# Reading an antibody interface with a Marinobacter plasmid stabilization protein

The target is a plasmid stabilization system protein from Marinobacter, or possibly one domain of it.

Target sequence: MHPLWKVEFSQKASSDFDDIILHTAENFGQHQAERYSRLIANCIKELSEYGPLHPLARNRPELIACAQSMRIQRQGQRAKHIVFFTAVTAPTTQKILILRLLHESMDFGEHL

Starting antibody Fv: VH: EVTLKESGPALVKPTQTLTLTCTFSGFSLSFGVLSVGWIRQPPGKALEWLANIYFELIESYNPSLKNRLTISKDTSKNQVVLTMTNMDPVDTATYYCARVYKQGFDVWGQGTMVTVSS VL: DIQMTQSPSSLSASVGDRVTITCLASEDIDNTVAWYQQKPGKAPKLLIYAATKLASGVPSRFSGSGSGTDYTLTISSLQPEDFATYYCQQSHNQLHTFGGGTKVEIK

Modelled complex:
């Protein structure tokens, strides 16, 4: 059994989430926004359970040292947003800090 | 529209644990997308943020109080629960729950006054 | 922790006056500022979020400005219903700090 990782959102990541959900609601309706919100939440829950060793996690040292990314997806079908995070392992804590939620079309280096 | 209402005891003795419940009501298809926070205000004093919970399990706490606070969300009951341990008379305040949006609090409950005394 | 120093702590003004309230953050908070109005016995009401954006239903006489560490709430023409206490709030790094408040009294 893997220990649970404490997941925290940066201020920018929290704002990213609100923007994604608002945009989805405005363009595709409230039901789609709720579905997409749950998709994001489920991916973050998997990250909380697996930590930085999640099968879909990828190291991104070319963007920020110690940063990782994980694409949001369901049953292999890729969504448009990618979670950027870093992991902190201290003797008494296992923590993941969500840095950003960025659309795949964005220049990641410019927004990290 | 979403409305929020706090409930809990009006009087708590020192050292006891306070449990407050925020219940939302009104038009909403999913409580899961709502992010909720707790803020308190001692009589005649400024607002003080306590804790937030974002959608499922993402929690943040006021660092000066984090060892005393636990926030949780029960989507099946449309409730957010705040627990604060080791209450002291200085914790006497009106306690509010509010919806978090764009890192502000845009919908507030009425507040509930909690007095801590022997 | 980020500190918010709000000034003035109180002011008196006449109907029609331009009122300005400031908050200074102890470090750059990248426009993560909200402003609230609170009347006696009532919950606060969001006026401004993201430093400059007007919340729904808030009269256009309220505006927010600033950047970096310095932020301002302006009431362009004070009305009798604007008697209240005003708070700034920062949310940088997912932690929230309120200013000490500014009590606006109508002459």
């Amino acid at each position: 059994m893997h220990p649970l990782w404490k997941v925290e959102f940066s201020q920018k990541a929290s704002s990213d989430f609100d923007d994604i959900i608002l945009h989805t609601a405005e363009n595709f309706g409230q039901h789609q926004a709720e579905r997409y919100s749950r998709l994001i939440a489920n991916c973050i829950k998997e990250l909380s359970e697996y930590g930085p060793l999640h099968p879909l996690a990828r190291n991104r040292p070319e963007l920020i040292a110690c940063a990782q990314s994980m694409r949001i997806q369901r049953q292999g079908q890729r969504a448009k947003h990618i979670v950027f995070f870093t992991a902190v392992t201290a003797p008494t804590t296992q923590k993941i800090l969500i840095l950003r939620l960025l659309h795949e079309s964005m220049d990641f280096g410019e927004h990290l | 529209e979403v409305t929020l209402k706090e409930s809990g005891p009006a009087l708590v003795k020192p050292t006891q644990t306070l449990t407050l419940t925020c219940t939302f009501s009104g038009f909403s298809l999913s409580f899961g997308v709502l992010s909720v926070g707790w803020i308190r205000q001692p009589p005649g004093k400024a607002l003080e943020w306590l804790a937030n919970i974002y959608f499922e399990l993402i929690e943040s706490y006021n660092p000066s109080l984090k060892n005393r606070l636990t926030i949780s969300k029960d989507t099946s009951k449309n409730q957010v629960v705040l627990t604060m341990t080791n209450m002291d008379p200085v914790d006497t305040a009106t306690y509010y729950c509010a919806r978090v949006y764009k890192q502000g609090f845009d919908v507030w409950g009425q507040g509930t006054m909690v007095t801590v005394s022997s | 922790d980020i500190q918010m120093t709000q000034s003035p702590s109180s002011l008196s003004a006449s109907v029609g006056d331009r009122v300005t309230i400031t908050c200074l953050a102890s470090e750059d908070i990248d426009n993560t500022v909200a402003w609230y109005q609170q009347k006696p016995g009532k919950a606060p009401k969001l006026l401004i979020y993201a430093a400059t954006k007007l919340a729904s239903g808030v009269p256009s006489r309220f505006s927010g400005s600033g950047s970096g560490t310095d932020y301002t709430l302006t009431i362009s023409s004070l009305q009798p219903e604007d008697f209240a206490t005003y708070y700034c709030q920062q949310s940088h790094n997912q932690l929230h700090t309120f200013g000490g408040g500014t009590k606006v009294e109508i002459k």

The site spans target strands around V7 to F9 and K95 to L99, the loop residue S10, and helical stretches between Q11 and K45. Antibody residues are marked heavy or light and numbered sequentially along each chain.

Nothing here is measured in a lab: every structure and outcome is computed. Each step mutates the incumbent, the best design so far.

## Step 1: heavy I to V at position 58

Could this mutation cost the binder some grip?

Result: Yes, the predicted grip loosens.

Valine shortens this CDR-H2 side chain by one carbon. Neither design is placed reliably on the target, so contacts cannot explain the loss. The start remains the incumbent.

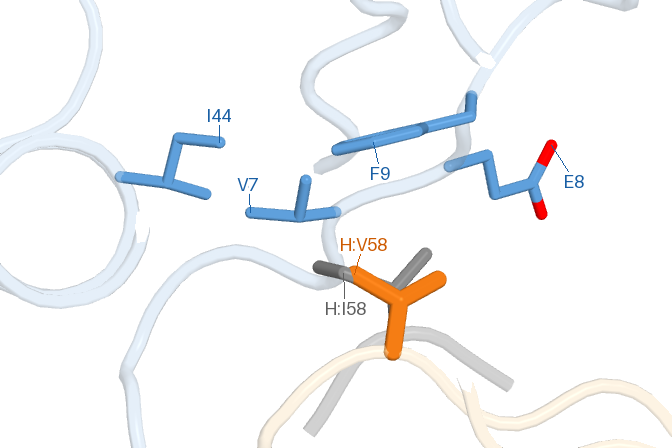
Heavy I (gray) to V (orange) at position 58, with target V7, E8, F9 and I44 in blue. Each close-up shows one of several predicted models, with close polar atoms joined by dashes; the discussion ignores those that don't recur across predictions.

## Step 2: heavy Y to R at position 54, light Q to V at 94 and H to L at 96

Would these mutations be a gain or a loss?

Result: A large predicted gain.

The antibody now adopts a credible pose. Heavy R54 rests against target F9 and F17, hydrogen-bonds to the side chain and backbone of S14, and forms a salt bridge with D18. Arginine's long stem and charged tip suit such a mixed surface.

In CDR-L3, light V94 meets target E8, and light L96 grazes target Q11. The credit cannot be divided, and all three mutations enter the new incumbent.

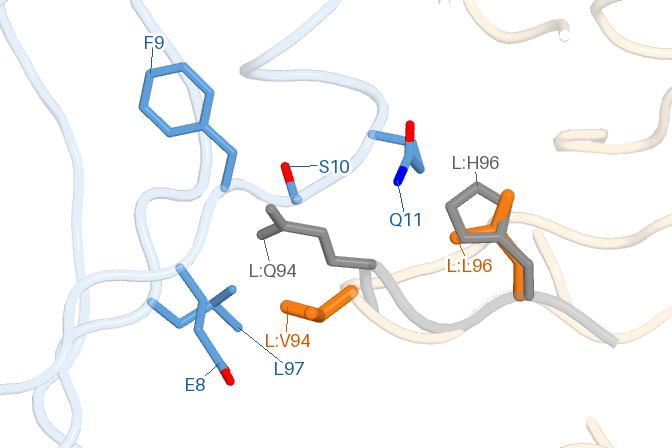
Light Q to V at position 94 and H to L at 96, with the old binder overlaid on the new pose beside target E8 and Q11.

## Step 3: heavy I to V at position 58, light S to A at 91 and V to Q at 94

Is the binder improved by this combination?

Result: It appears not; predicted binding worsens sharply.

Heavy V58 keeps target V7 and F9 but gives up E8 and I44. Light A91 only brushes target Q11, and light Q94 trades packing on target E8 for glancing contacts. The antibody shifts, gaining hydrogen bonds elsewhere but breaking the salt bridge from light D30 to target K12. Poorer packing may be responsible, though no mutation is isolated. The incumbent stays.

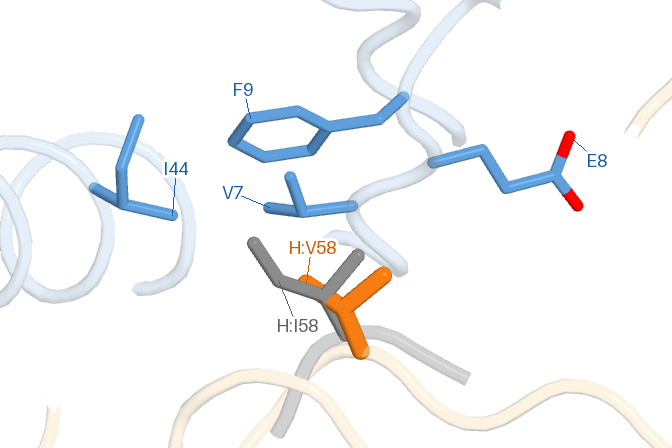
Heavy I to V at position 58, with target V7, E8, F9 and I44.

## Step 4: light V to Y at position 94

How does binding shift, if at all, with tyrosine here?

Result: It shifts far downward in the prediction.

Light Y94 keeps target E8, reaches L97 and hydrogen-bonds to K95. Meanwhile, heavy R54 loses a hydrogen bond to target S14, and heavy L29 leaves target Q30. Accommodating the hydroxyl-tipped ring may disturb the wider interface. The incumbent keeps valine.

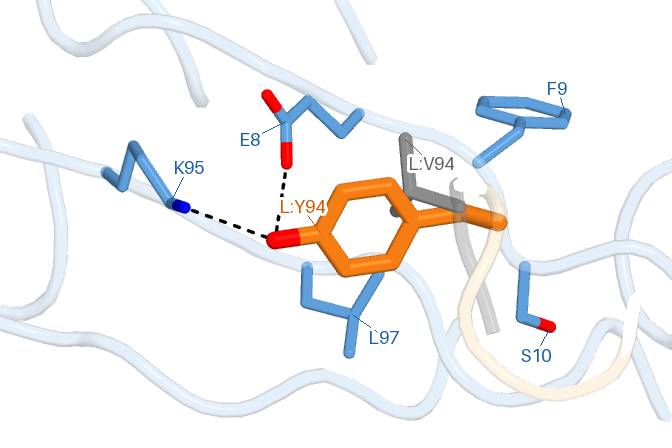
Light V to Y at position 94, with target E8, K95 and L97.

## Step 5: heavy S to R at position 30 and V to M at 33, light V to R at 94

Could these longer side chains cost some grip?

Result: Yes, the modelled grip loosens greatly.

In CDR-H1, heavy S30 packs against target E34 and hydrogen-bonds to it through its own backbone, whereas arginine merely skims E34 and R38. Heavy position 33 exchanges target F17 for I21. Light R94 gains a salt bridge with target E8, which does not rescue the combination. None of these mutations is kept.

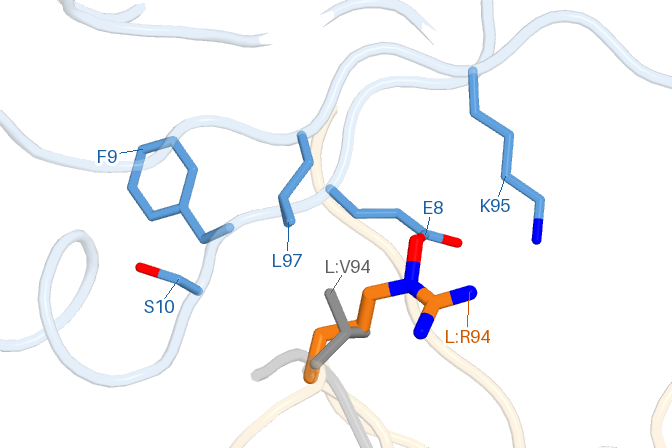
Light V to R at position 94, with target E8 and F9.

## Step 6: heavy L to G at position 29, V to F at 33 and R to F at 54

Would this set be a gain or a loss?

Result: A large computed loss.

No dependable pose remains. In the incumbent, which stays, these positions touch target I21, Q30 and the patch around F17. Phenylalanine cannot reproduce the bonds from heavy R54 to target S14 and D18, a plausible cause, although the other mutations may contribute.

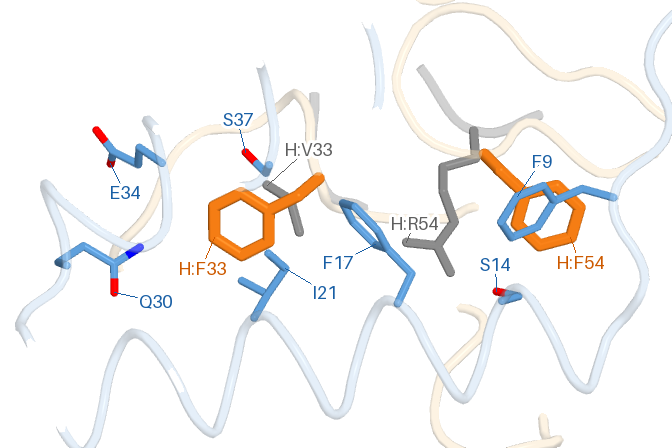
Heavy R to F at position 54 and V to F at 33, with target F9, S14, F17 and I21.

## Step 7: heavy L to F at position 57

Is the binder improved by a ring here?

Result: It appears so; predicted binding strengthens.

Leucine lies against target K45, while phenylalanine covers both K45 and I44. The broader side chain probably buries more nonpolar surface on this helix. Heavy F57 joins the incumbent.

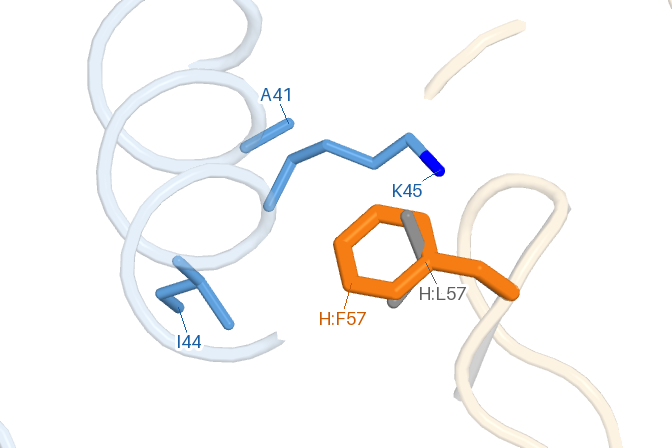
Heavy L to F at position 57, with target A41, I44 and K45.

## Step 8: heavy L to H at position 29 and I to F at 58, light S to Q at 91

Which way, if any, does binding move with this variant?

Result: Predicted binding falls steeply.

Heavy H29 loses leucine's faint contact with target Q30. Heavy F58 leaves target E8 for I44 and K45, while heavy F57 loses I44, suggesting that the rings compete. Light Q91 still meets target Q11, but the backbone hydrogen bond between light N93 and Q11 disappears. The causes remain entangled, and the incumbent stands.

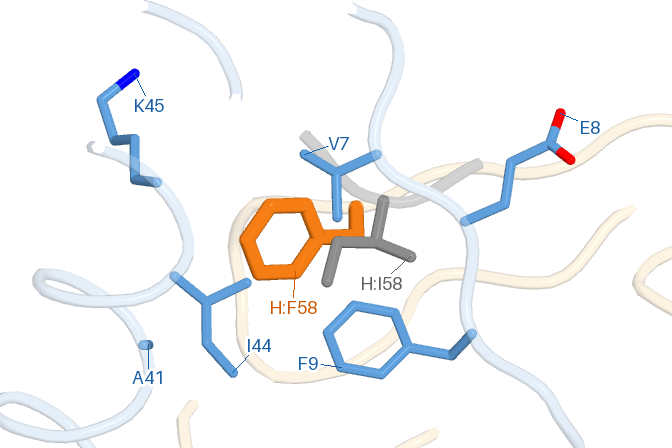
Heavy I to F at position 58, with target V7, F9, I44 and K45.

## Step 9: heavy V to I at position 100

Could an extra carbon cost some grip?

Result: No, the predicted grip stays about the same.

This CDR-H3 residue grazes target D18, and isoleucine adds only a faint touch on Q11, apparently too little to matter. The incumbent keeps valine.

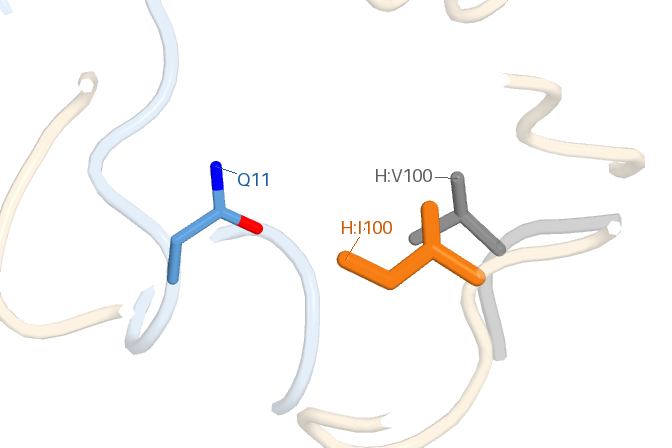
Heavy V to I at position 100, with target Q11.

## Step 10: heavy F to L at position 55

Would leucine here be a gain or a loss?

Result: A predicted loss.

Heavy F55 spans target F17 and A41, but leucine reaches only A41. Heavy Q103 also loses its packing against target S15. Position 55 seems to need reach as well as hydrophobicity, and phenylalanine stays.

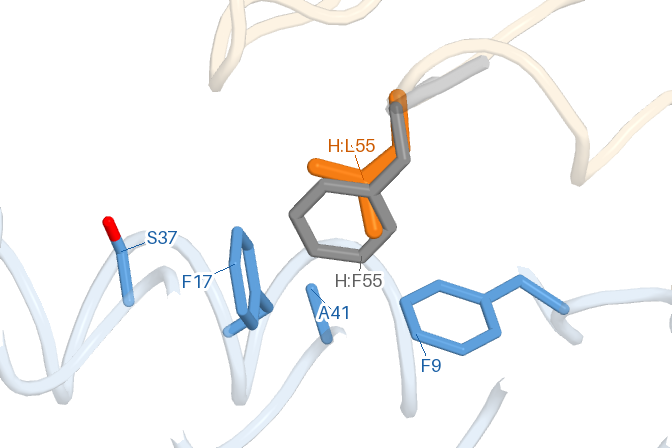
Heavy F to L at position 55, with target F17 and A41.

## Step 11: light S to A at position 91

Is the binder improved by removing this hydroxyl?

Result: It appears not; computed binding hardly changes.

Both residues sit against target Q11, and a salt bridge appears between heavy E56 and target R38. The hydroxyl looks dispensable, hinting that the other mutations drive the loss in step 3. The incumbent retains serine.

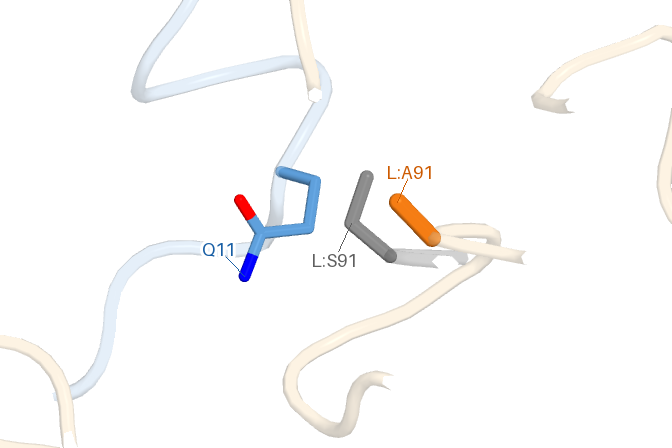
Light S to A at position 91, with target Q11.

## Step 12: heavy F to I at position 57 and Y to F at 101, light V to Y at 94

Can you tell how binding shifts, if at all, with these mutations?

Result: Modelled binding drops a long way.

Heavy I57 still covers target I44 and K45, but heavy F101 lacks tyrosine's contact with target D18. Light Y94 leaves target E8 and only brushes F9, S10 and S14. The pose moves, with heavy V33 losing target F17 and heavy R54 losing target F9. Step 4 makes light Y94 a suspect without clearing the others. The incumbent is unchanged.

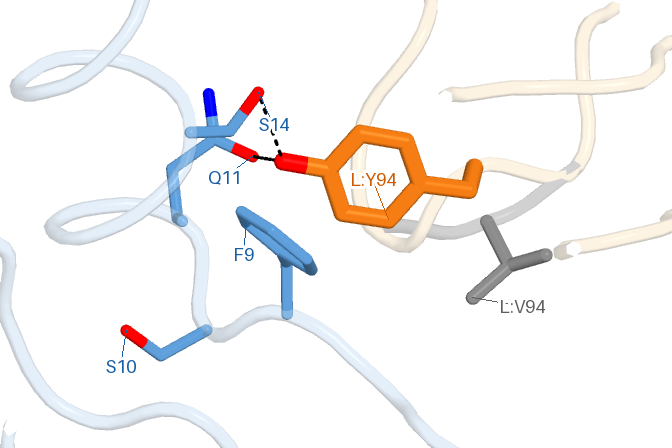
Light V to Y at position 94, with the old binder overlaid on the new pose beside target F9, S10 and S14.

## Step 13: light D to Y at position 30

Could removing this charge cost some grip?

Result: No, the expected grip stays much as before.

The CDR-L1 salt bridge to target K12 vanishes, and tyrosine finds no lasting partner. Heavy S30 also stops packing against target E34. The bridge may be worth little because water competes for its charges. The incumbent keeps aspartate.

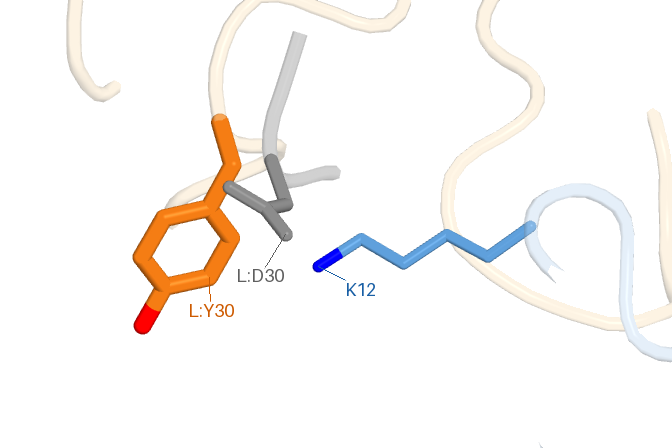
Light D to Y at position 30, with target K12.

## Step 14: heavy F to D at position 55

Would an acid here be a gain or a loss?

Result: A large predicted loss.

Where phenylalanine presses on target F17 and A41, aspartate just skims R38 and A41. Neighbouring heavy R54 loses target F9 and a hydrogen bond to S14. Together with step 10, this suggests that shrinking the side chain hurts and adding negative charge hurts more. Phenylalanine stays.

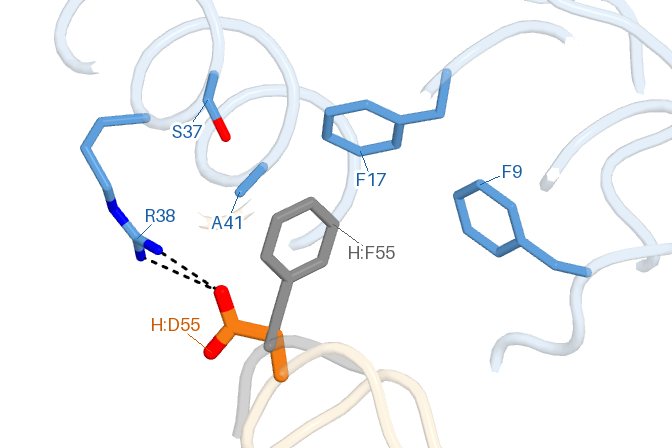
Heavy F to D at position 55, with target F17, R38 and A41.

## Step 15: light V to F at position 94

Is the binder improved by phenylalanine here?

Result: It appears so; computed binding improves.

Valine packs only against target E8, while phenylalanine adds F9, S10, L97 and L99, spanning both strands. Tyrosine differs by just a hydroxyl yet fares poorly, albeit in other backgrounds, so this spot probably favors bulk without a polar tip. Light F94 joins the incumbent.

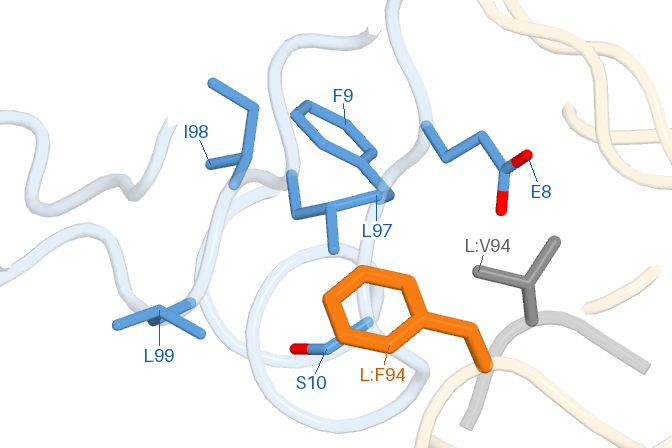
Light V to F at position 94, with target E8, F9, S10, L97 and L99.

## What this target wants from a binder

The step 15 design is the best overall, with predicted binding far above the start. It carries heavy Y to R at position 54 and L to F at 57, plus light Q to F at 94 and H to L at 96.

Final sequence: VH: EVTLKESGPALVKPTQTLTLTCTFSGFSLSFGVLSVGWIRQPPGKALEWLANIRFEFIESYNPSLKNRLTISKDTSKNQVVLTMTNMDPVDTATYYCARVYKQGFDVWGQGTMVTVSS VL: DIQMTQSPSSLSASVGDRVTITCLASEDIDNTVAWYQQKPGKAPKLLIYAATKLASGVPSRFSGSGSGTDYTLTISSLQPEDFATYYCQQSHNFLLTFGGGTKVEIK

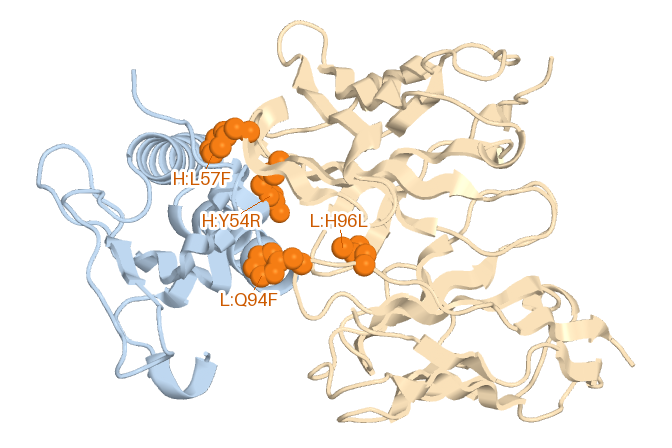
The final complex, with the target pale blue, the binder pale orange and side chains that differ from the start as orange spheres.

The predictions favor an interface built around CDR-H2 and CDR-L3. On the heavy chain, that means arginine at 54 for target S14 and D18, although it is never tested alone, and aromatic rings at 55 for target F17 and A41 and at 57 for target I44 and K45. Isoleucine suits heavy 58, along the target strand from V7 to F9. On the light chain, they favor a nonpolar ring at 94, with leucine at 96 and a small residue at 91 beside target Q11.

Heavy 100 and light 30 tolerate the mutations tried. The predictions discourage smaller or acidic residues at heavy 55, valine at heavy 58 and tyrosine at light 94. Evidence against phenylalanine at heavy 54 or 58, and glutamine or arginine at light 94, comes only from combinations. Overall, they favor extending nonpolar packing while preserving the polar contacts of heavy R54.